The starting design is a nanobody (VHH) modelled against a CENP-V/GFA domain-containing protein from Enterobacterales.

Target sequence: MPKGQCLCGSVKLTINQPIDTVHVCHCGMCLKWNGGPGMTIGYEGEPEIEGSEFITRFASSEWAERAFCKQCGTHLFYHLHSPSTYYLSAPLFDESKNAKMGTQIYIDCKPNYYNFVEKTPMLTEQDILNLFTNKS

Starting design: QVQLQESGGGLVQPGGSLRLSCAASGFTFSNYYMSWVRQAPGEGREWVSSISSGGGYTYYADSVKGRFTIARDNVKNTLYLLMDSLKSDDTAVYYCARISRTTYDLDSWGQGTQVTVSS

The two are predicted to dock like this:
């Protein structure tokens, strides 16, 4: 069971799934939040959390929150409330270093100063809106 | 349960054409973006093309742009890949795959169909 932690070790996360794929978000909020694209593991379960008292949560929208360690500032996850899905920061987990790059989202919002060489599915903001609204 | 079944592969000469099909069942096909992915012997998988749920948006890897066309028929629940101007580099097993609506990863795969381009 993969285990990850923040820089200072105050927060530890455990998930019950292998880490095979890291997906990439190029949206402006992820860029501002991380200082780079979001590199995440999608997790539909609830992660086991040690040190929850050190977690600060920021309601970044009506439907989601972002979380970080208040001791060291390490960004932990984006949590979509319904259906509940966690997008865990992949680098928290050492097991992620052998993972493959998955789908890149918000590709039309990506700044011009980087590109990845990996050949992946790429979804625009409109594609995400289409997928999100088609669930209702 | 989700089922994806590819067909239409075969042996063709360089410059030839093939049409791949993928029959989908066990889910509401018209609600999902779909992809084609290929894997050549001894190599990792390579994304080829994706299409939106309604078919209005199509995406292609640079290596196939202008030669391949992705299409779907939401009445027949079938995904297609029309391959023209085939090259030896296109030799691979081609997989039909579904894009997850929540994680956006490829969450379901077919068994694949072999395409071999040789003279």
């Amino acid at each position: 069971m993969p285990k990850g932690q923040c820089l200072c070790g105050s927060v530890k996360l455990t998930i019950n799934q292998p880490i095979d794929t890291v997906h990439v978000c190029h949206c402006g909020m992820c860029l501002k939040w991380n200082g780079g694209p979001g590199m995440t593991i999608g997790y539909e379960g609830e992660p086991e959390i040690e040190g929850s008292e050190f977690i600060t949560r920021f309601a970044s929208s009506e439907w989601a929150e972002r979380a970080f360690c208040k001791q060291c500032g390490t960004h932990l996850f984006y949590h979509l409330h319904s259906p509940s899905t966690y997008y865990l920061s992949a680098p928290l987990f050492d097991e992620s270093k052998n993972a493959k790059m998955g789908t890149q989202i918000y590709i039309d919002c990506k700044p011009n100063y980087y590109n990845f060489v990996e050949k992946t599915p790429m979804l625009t903001e409109q594609d995400i809106l289409n997928l999100f609204t088609n669930k209702s | 349960q989700v089922q994806l079944q590819e067909s239409g592969g075969g042996l063709v000469q360089p410059g030839g054409s093939l049409r791949l099909s993928c029959a989908a069942s066990g889910f509401t096909f018209s609600n999902y973006y779909m992809s084609w992915v290929r894997q050549a012997p001894g190599e990792g998988r390579e994304w080829v093309s994706s299409i939106s749920s309604g078919g209005g948006y199509t995406y292609y890897a640079d290596s196939v742009k202008g030669r391949f066309t992705i299409a779907r028929d939401n009445v027949k629940n079938t995904l297609y890949l029309l391959m023209d101007s085939l090259k030896s580099d296109d030799t691979a097993v081609y997989y039909c795959a579904r894009i997850s609506r929540t994680t956006y990863d490829l969450d379901s795969w077919g068994q694949g169909t072999q395409v071999t381009v040789s003279s």

Residues are numbered sequentially along each chain, not by an antibody scheme. In the binder's CDR3, Tyr104 lies against a hydrophobic patch formed by target Ile105, Leu123, Ile128 and Leu131. Tyr33 of CDR1 and Tyr59 of CDR2 hydrogen-bond to Asp127 in a target helix, while framework Trp47 rests on the target loop from Lys119 to Pro121. All structures and binding outcomes here come from computation, not measurement. Each mutant is built on and compared with the parent sequence, the best design up to that point.

## Mutant 1

Y104L underperforms the starting design in silico. Binder Tyr104 contacts the hydrophobic patch and hydrogen-bonds through its backbone to target Thr103. The mutant cannot be placed reliably, but the smaller leucine may fill this space less well in the starting arrangement.

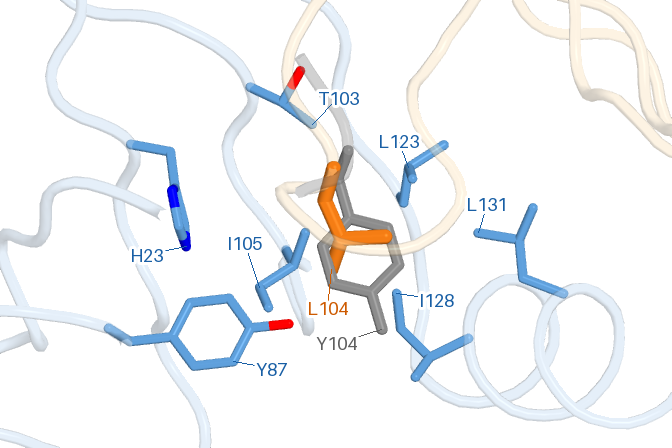
Y104L near target Ile105, Leu123, Ile128 and Leu131, with the old side chain gray, the new one orange and target residues blue. Throughout, dashed lines are the polar contacts of just the one model drawn; the discussion ignores those that don't recur across predictions.

## Mutant 2

With S30K/Y59S/D105M/L106F, predicted affinity decreases sharply. In the parent sequence, Tyr59 hydrogen-bonds to target Asp127, Asp105 touches target Thr21 and Leu106 meets target Pro121, while Ser30 has no consistent partner. No dependable complex emerges, and the loss cannot be assigned to one mutation.

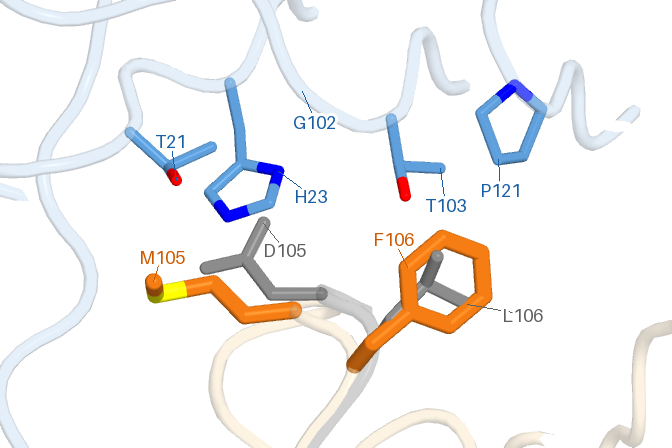
D105M and L106F beside target Thr21, His23 and Pro121.

## Mutant 3

Y57S leaves predicted affinity essentially unchanged and is not kept. The CDR2 tyrosine rests against target Gln126, whereas serine only grazes target Asp127. The backbone of binder Thr103 also loses its hydrogen bond to target His23. The aromatic ring appears to contribute little.

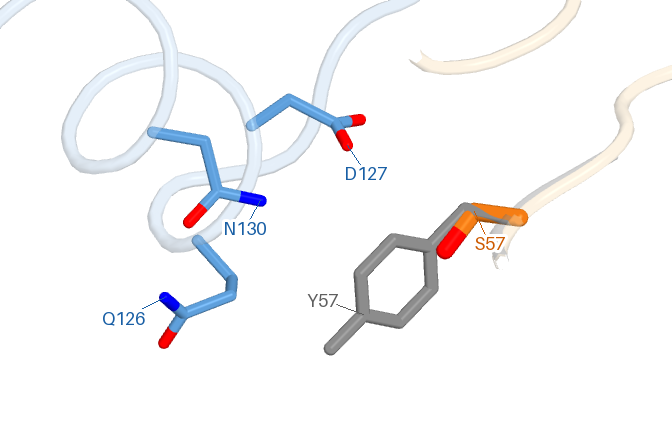
Y57S with target Gln126, Asp127 and Asn130.

## Mutant 4

T102I/Y104R is much less likely to bind, by the model. Binder Thr102 hydrogen-bonds to target Glu44 through a hydroxyl that isoleucine lacks, and arginine at 104 would bring a charge to the hydrophobic patch. Either could be costly, although the mutant's position on the target is uncertain.

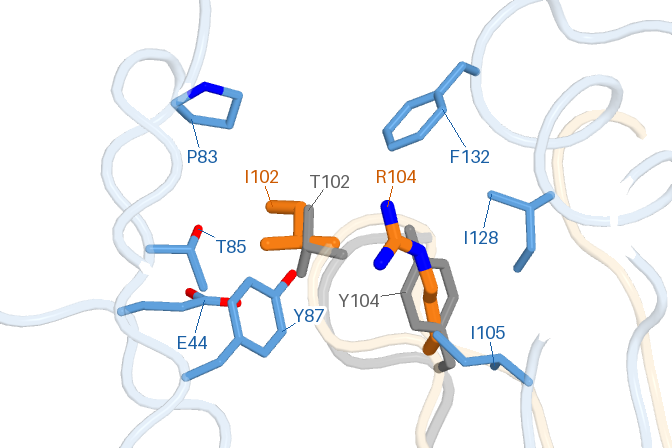
T102I and Y104R among target Glu44, Tyr87, Ile105 and Ile128.

## Mutant 5

Under Y33L, the modelled interface deteriorates severely. Binder Tyr33 contacts target Leu123, Asp127 and Leu131 and hydrogen-bonds to Asp127 and Asn130. A leucine side chain cannot make those bonds, which may explain why the otherwise unchanged binder finds no well-defined position.

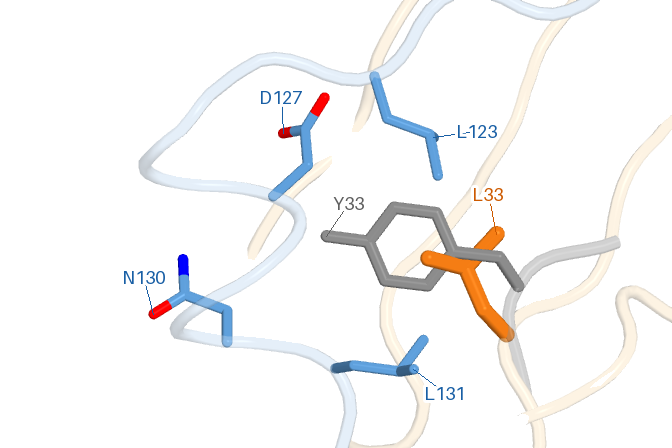
Y33L facing target Leu123, Asp127, Asn130 and Leu131.

## Mutant 6

S30N/R101A underperforms by a wide margin in silico and gives no trustworthy complex. Alanine removes the hydrogen bond from CDR3 Arg101 to the backbone of target Leu131. This is the likelier cause, since binder Ser30 makes no lasting contact, but the two mutations are not tested separately.

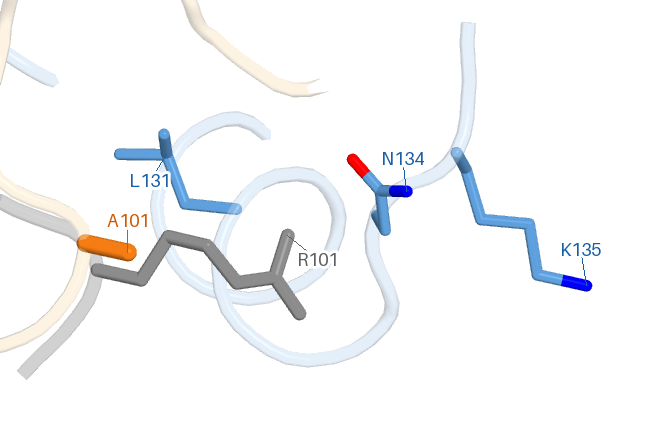
R101A near target Leu131, Asn134 and Lys135.

## Mutant 7

For S53L/Y104M, predicted affinity decreases steeply. Ser53 of CDR2 has no stable target contact to lose, whereas methionine replaces the rigid ring on the hydrophobic patch with a flexible chain. Looser packing is plausible, though the binding geometry is unresolved and neither mutation is isolated.

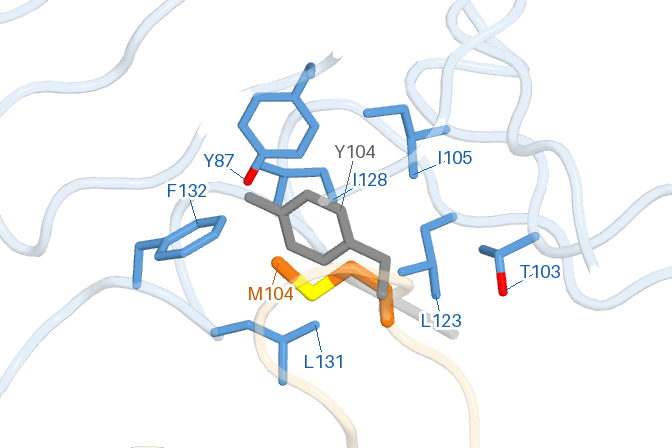
Y104M amid target Ile105, Leu123, Ile128 and Phe132.

## Mutant 8

Y57T/R101I/T103P/Y104L is far less likely to bind, according to the model, which settles on no clear placement. The set includes Y104L, already unfavorable alone, and removes the side chains that touch target Gln126 and bond to target Leu131. Proline also constrains the CDR3 backbone where binder Thr103 meets target His23 and Gly42, so several penalties may add up.

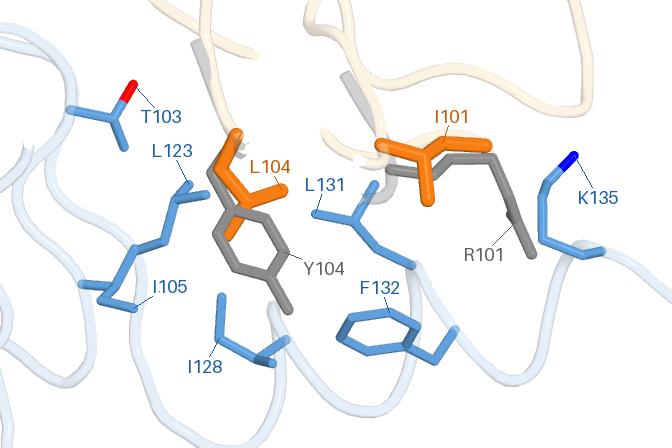
R101I and Y104L with target Ile105, Ile128, Leu131 and Phe132.

## Mutant 9

Y33N causes a large decrease in predicted affinity, with no reliable bound structure. Asparagine can form hydrogen bonds, but it is probably too short to reproduce tyrosine's links to target Asp127 and Asn130. It also offers little nonpolar surface to target Leu123 and Leu131.

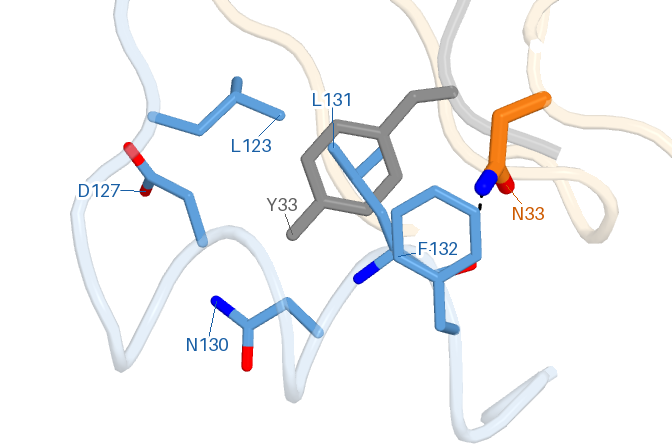
Y33N opposite target Leu123, Asp127, Asn130 and Leu131.

## Mutant 10

N31S/Y104L underperforms the parent sequence in silico. Besides losing the ring on the hydrophobic patch, it shortens CDR1 Asn31, which hydrogen-bonds to target Asn134. The new contacts cannot be read with confidence, but the outcome resembles that of Y104L alone, suggesting that N31S matters little.

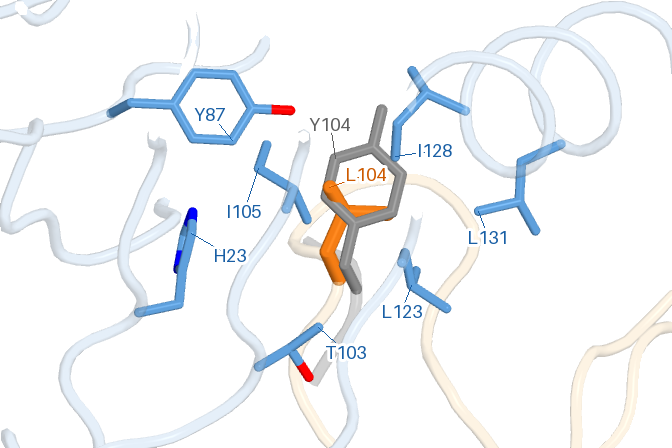
Y104L surrounded by target Thr103, Ile105, Leu123 and Ile128.

## Mutant 11

With Y57L, the modelled interface improves, and this mutant becomes the parent sequence. Leucine gives up tyrosine's contact with target Gln126 and only brushes target Asp127 and Asn130. As with Y57S, the backbone bond from binder Thr103 to target His23 disappears. These contacts do not explain the gain.

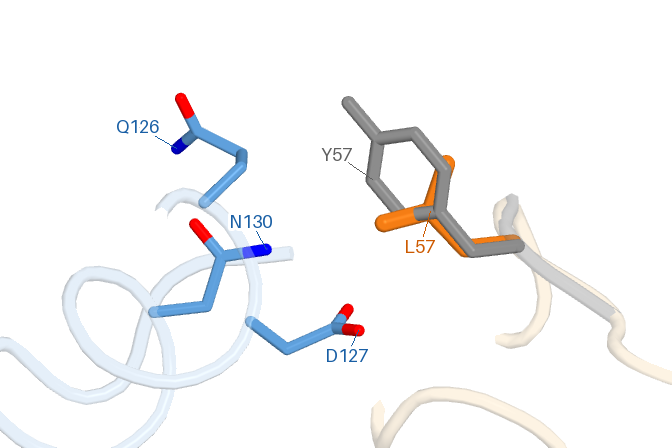
Y57L beside target Gln126, Asp127 and Asn130.

## Mutant 12

Y59N/Y104V/D105T/L106Y greatly underperforms the new parent sequence in silico. It shortens the tyrosines that reach target Asp127 and the hydrophobic patch, removes a charge lying lightly against target Thr21 and His23, and adds bulk at target Pro121. No credible complex is predicted, and the individual effects remain unknown.

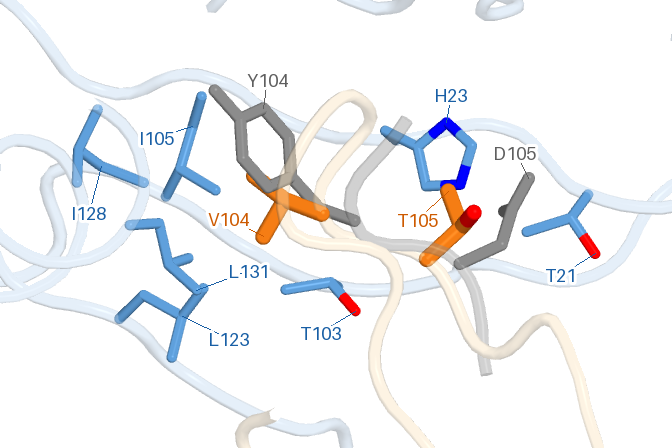
Y104V and D105T, overlaid on the parent sequence's pose, near target Thr21, His23, Ile105 and Ile128.

## Mutant 13

T103V/L106I is less likely to bind, by the model. Binder Val103 retains threonine's contact with target Gly42, but Ile106 only skims target Thr103 and Pro121, where leucine sat against the proline. Binder Tyr104 stops packing against target Thr103, while binder Tyr33 gains packing with target Asn130. Branching nearer the backbone at 106 may loosen CDR3, though the lost hydroxyl at 103 could also matter.

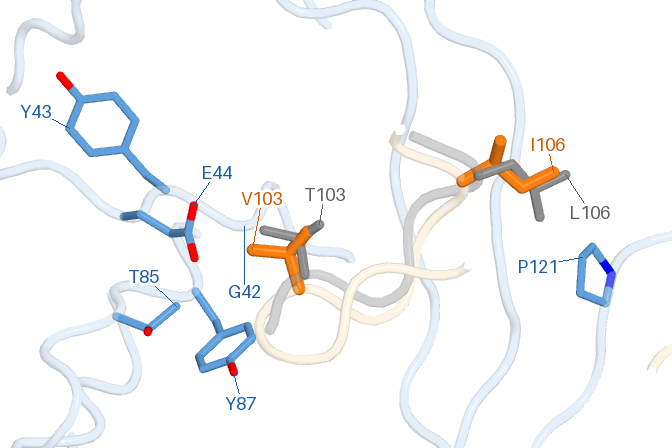
T103V and L106I with target Gly42, Tyr87 and Pro121.

## Mutant 14

Y33P/S53L increases predicted affinity, and both mutations are carried forward. The binder shifts on the target. Pro33 gives up tyrosine's hydrogen bonds and lies against target Leu131 and Phe132. Leu53, replacing a serine that scarcely reached target Ser136, also meets Phe132 and forms a backbone-to-backbone hydrogen bond with Leu131.

Nearby, binder Gly54 and Gly56 gain backbone-to-backbone bonds with target Thr133 and Lys135, and binder Ser52 now contacts target Leu131. The binder loses the Glu46 salt bridge to target Lys119, the Tyr59 bond to target Asp127 and the Ile99 contact with target Leu123. Strand-like pairing of CDR2 with the target's C-terminal segment appears to outweigh these losses and may explain why Tyr33 is replaceable here. Neither mutation can be credited alone.

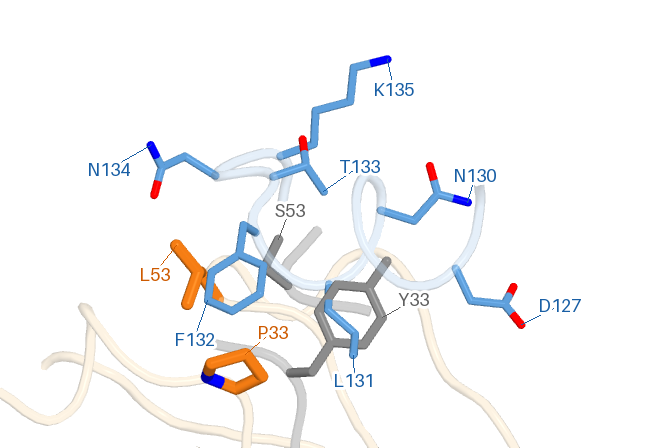
Y33P and S53L along target Leu131, Phe132, Thr133 and Lys135.

## Mutant 15

After P33D/G54M, the modelled interface deteriorates badly and has no dependable geometry. Aspartate would put a charge where binder Pro33 meets the nonpolar target residues Leu131 and Phe132. Methionine may also disfavor the backbone shape that lets binder Gly54 pair with target Thr133.

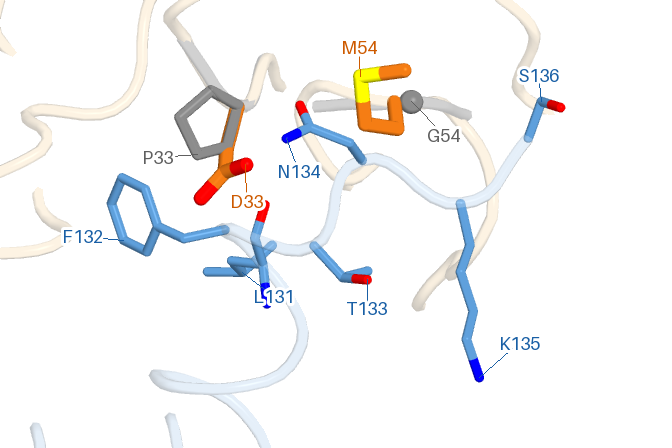
P33D and G54M, superimposed on the parent sequence's pose, near target Leu131, Phe132 and Thr133.

## Mutant 16

G56D decreases predicted affinity drastically. Aspartate lies against target Lys135 and Ser136 but lacks glycine's backbone bond to Lys135. Contact with target Thr133 also passes from binder Leu57 to Leu53. Glycine probably permits a close backbone pairing that the added side-chain contacts cannot replace.

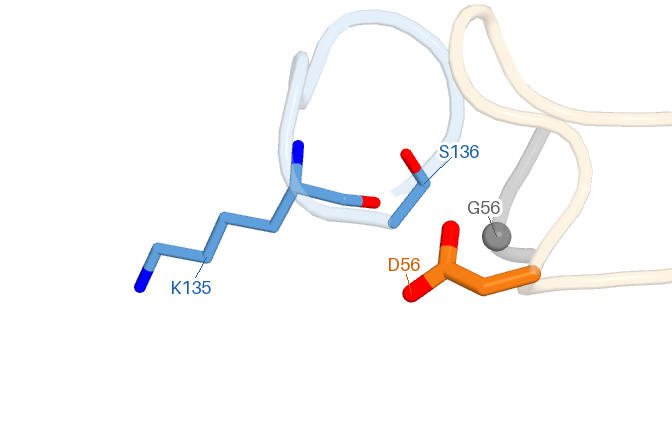
G56D next to target Lys135 and Ser136.

## Mutant 17

S52F/G54Y is much less likely to bind, in the model's estimate. Binder Ser52 sits against target Leu131, and binder Gly54 pairs with the backbone of target Thr133. Two aromatic rings could crowd this close approach, although the mutant's placement is too uncertain to show it.

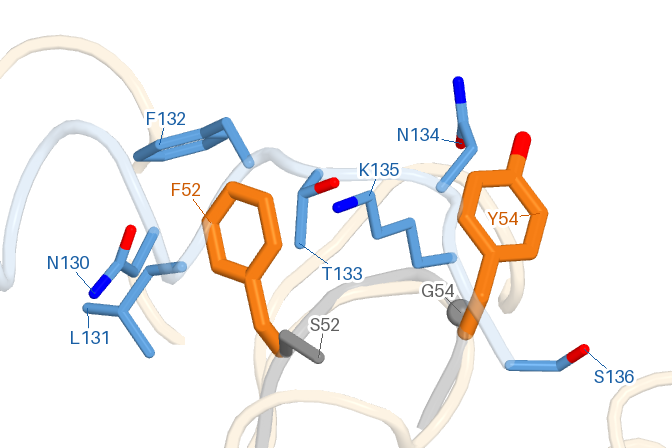
S52F and G54Y, laid onto the parent sequence's pose, beside target Leu131, Phe132 and Thr133.

## Mutant 18

L57S/Y59L/I99F/Y104L outperforms the parent sequence in silico, and all four mutations are kept. In CDR2, Ser57 retains contact with target Asn130 but not Thr133. Leu59 stays against target Asp127, without tyrosine's contact with Leu131 or its bond to Asn130.

In CDR3, Phe99 spans target Pro121 and Leu131, whereas isoleucine only brushed Leu131. Leu104 preserves tyrosine's backbone bond to target Thr103 and its packing with target Ile105, Ile128 and Phe132. The larger ring at 99 may supply the gain, and either it or the shifted binder may accommodate the previously unfavorable Y104L, but no mutant separates these effects.

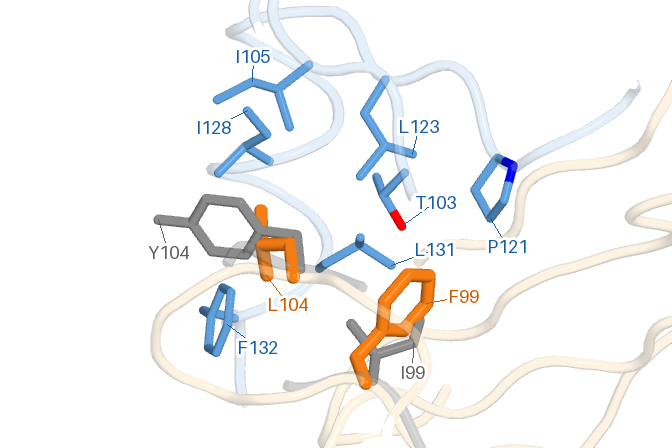
I99F and Y104L among target Ile105, Pro121, Ile128, Leu131 and Phe132.

## The final design

Mutant 18 is the best design overall, with predicted affinity far above that of the start and a confidently modelled interface. It differs from the start by Y33P/S53L/Y57S/Y59L/I99F/Y104L.

Final sequence: QVQLQESGGGLVQPGGSLRLSCAASGFTFSNYPMSWVRQAPGEGREWVSSISLGGGSTLYADSVKGRFTIARDNVKNTLYLLMDSLKSDDTAVYYCARFSRTTLDLDSWGQGTQVTVSS

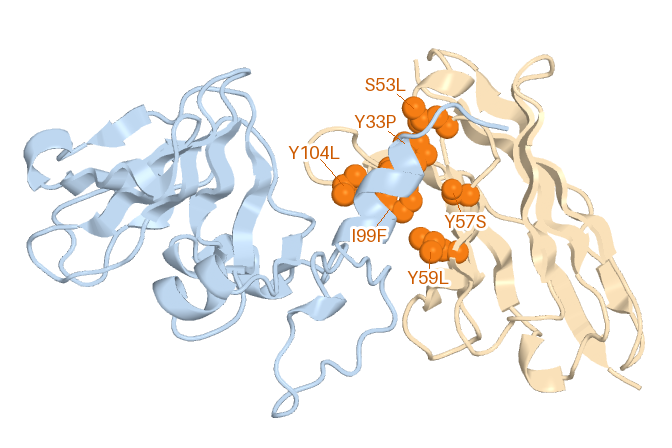
The whole final complex, with the target pale blue, the binder pale orange and side chains that differ from the start as orange spheres.

## What the target wants from a binder

The predictions favor nonpolar coverage of the target helix and its surroundings. Binder Pro33, Leu53, Phe99 and Leu104 together cover target Ile105, Pro121, Ile128, Leu131 and Phe132, with binder Trp47 and Leu106 also meeting Pro121. They also favor a CDR2 that pairs its backbone with target Leu131, Thr133 and Lys135. Glycine at binder position 56 has the most direct support, and Gly54 and a small residue at 52 probably help.

Polar side chains appear to suit the rest of the CDR3 site, where binder Thr102 bonds to target Glu44 and binder Asp105 to target His23. Binder Arg101, finally resting on target Phe132, is replaced only in mutants that underperform. Position 57 is comparatively tolerant.

The predictions argue against aspartate at binder position 56 and, from combined mutations, against charge at 33 or 104 and bulk at 52 or 54. They also disfavor replacing Tyr33 or Tyr104 alone in the starting arrangement: smaller nonpolar residues at these positions appear in improved designs only alongside other mutations that add contacts.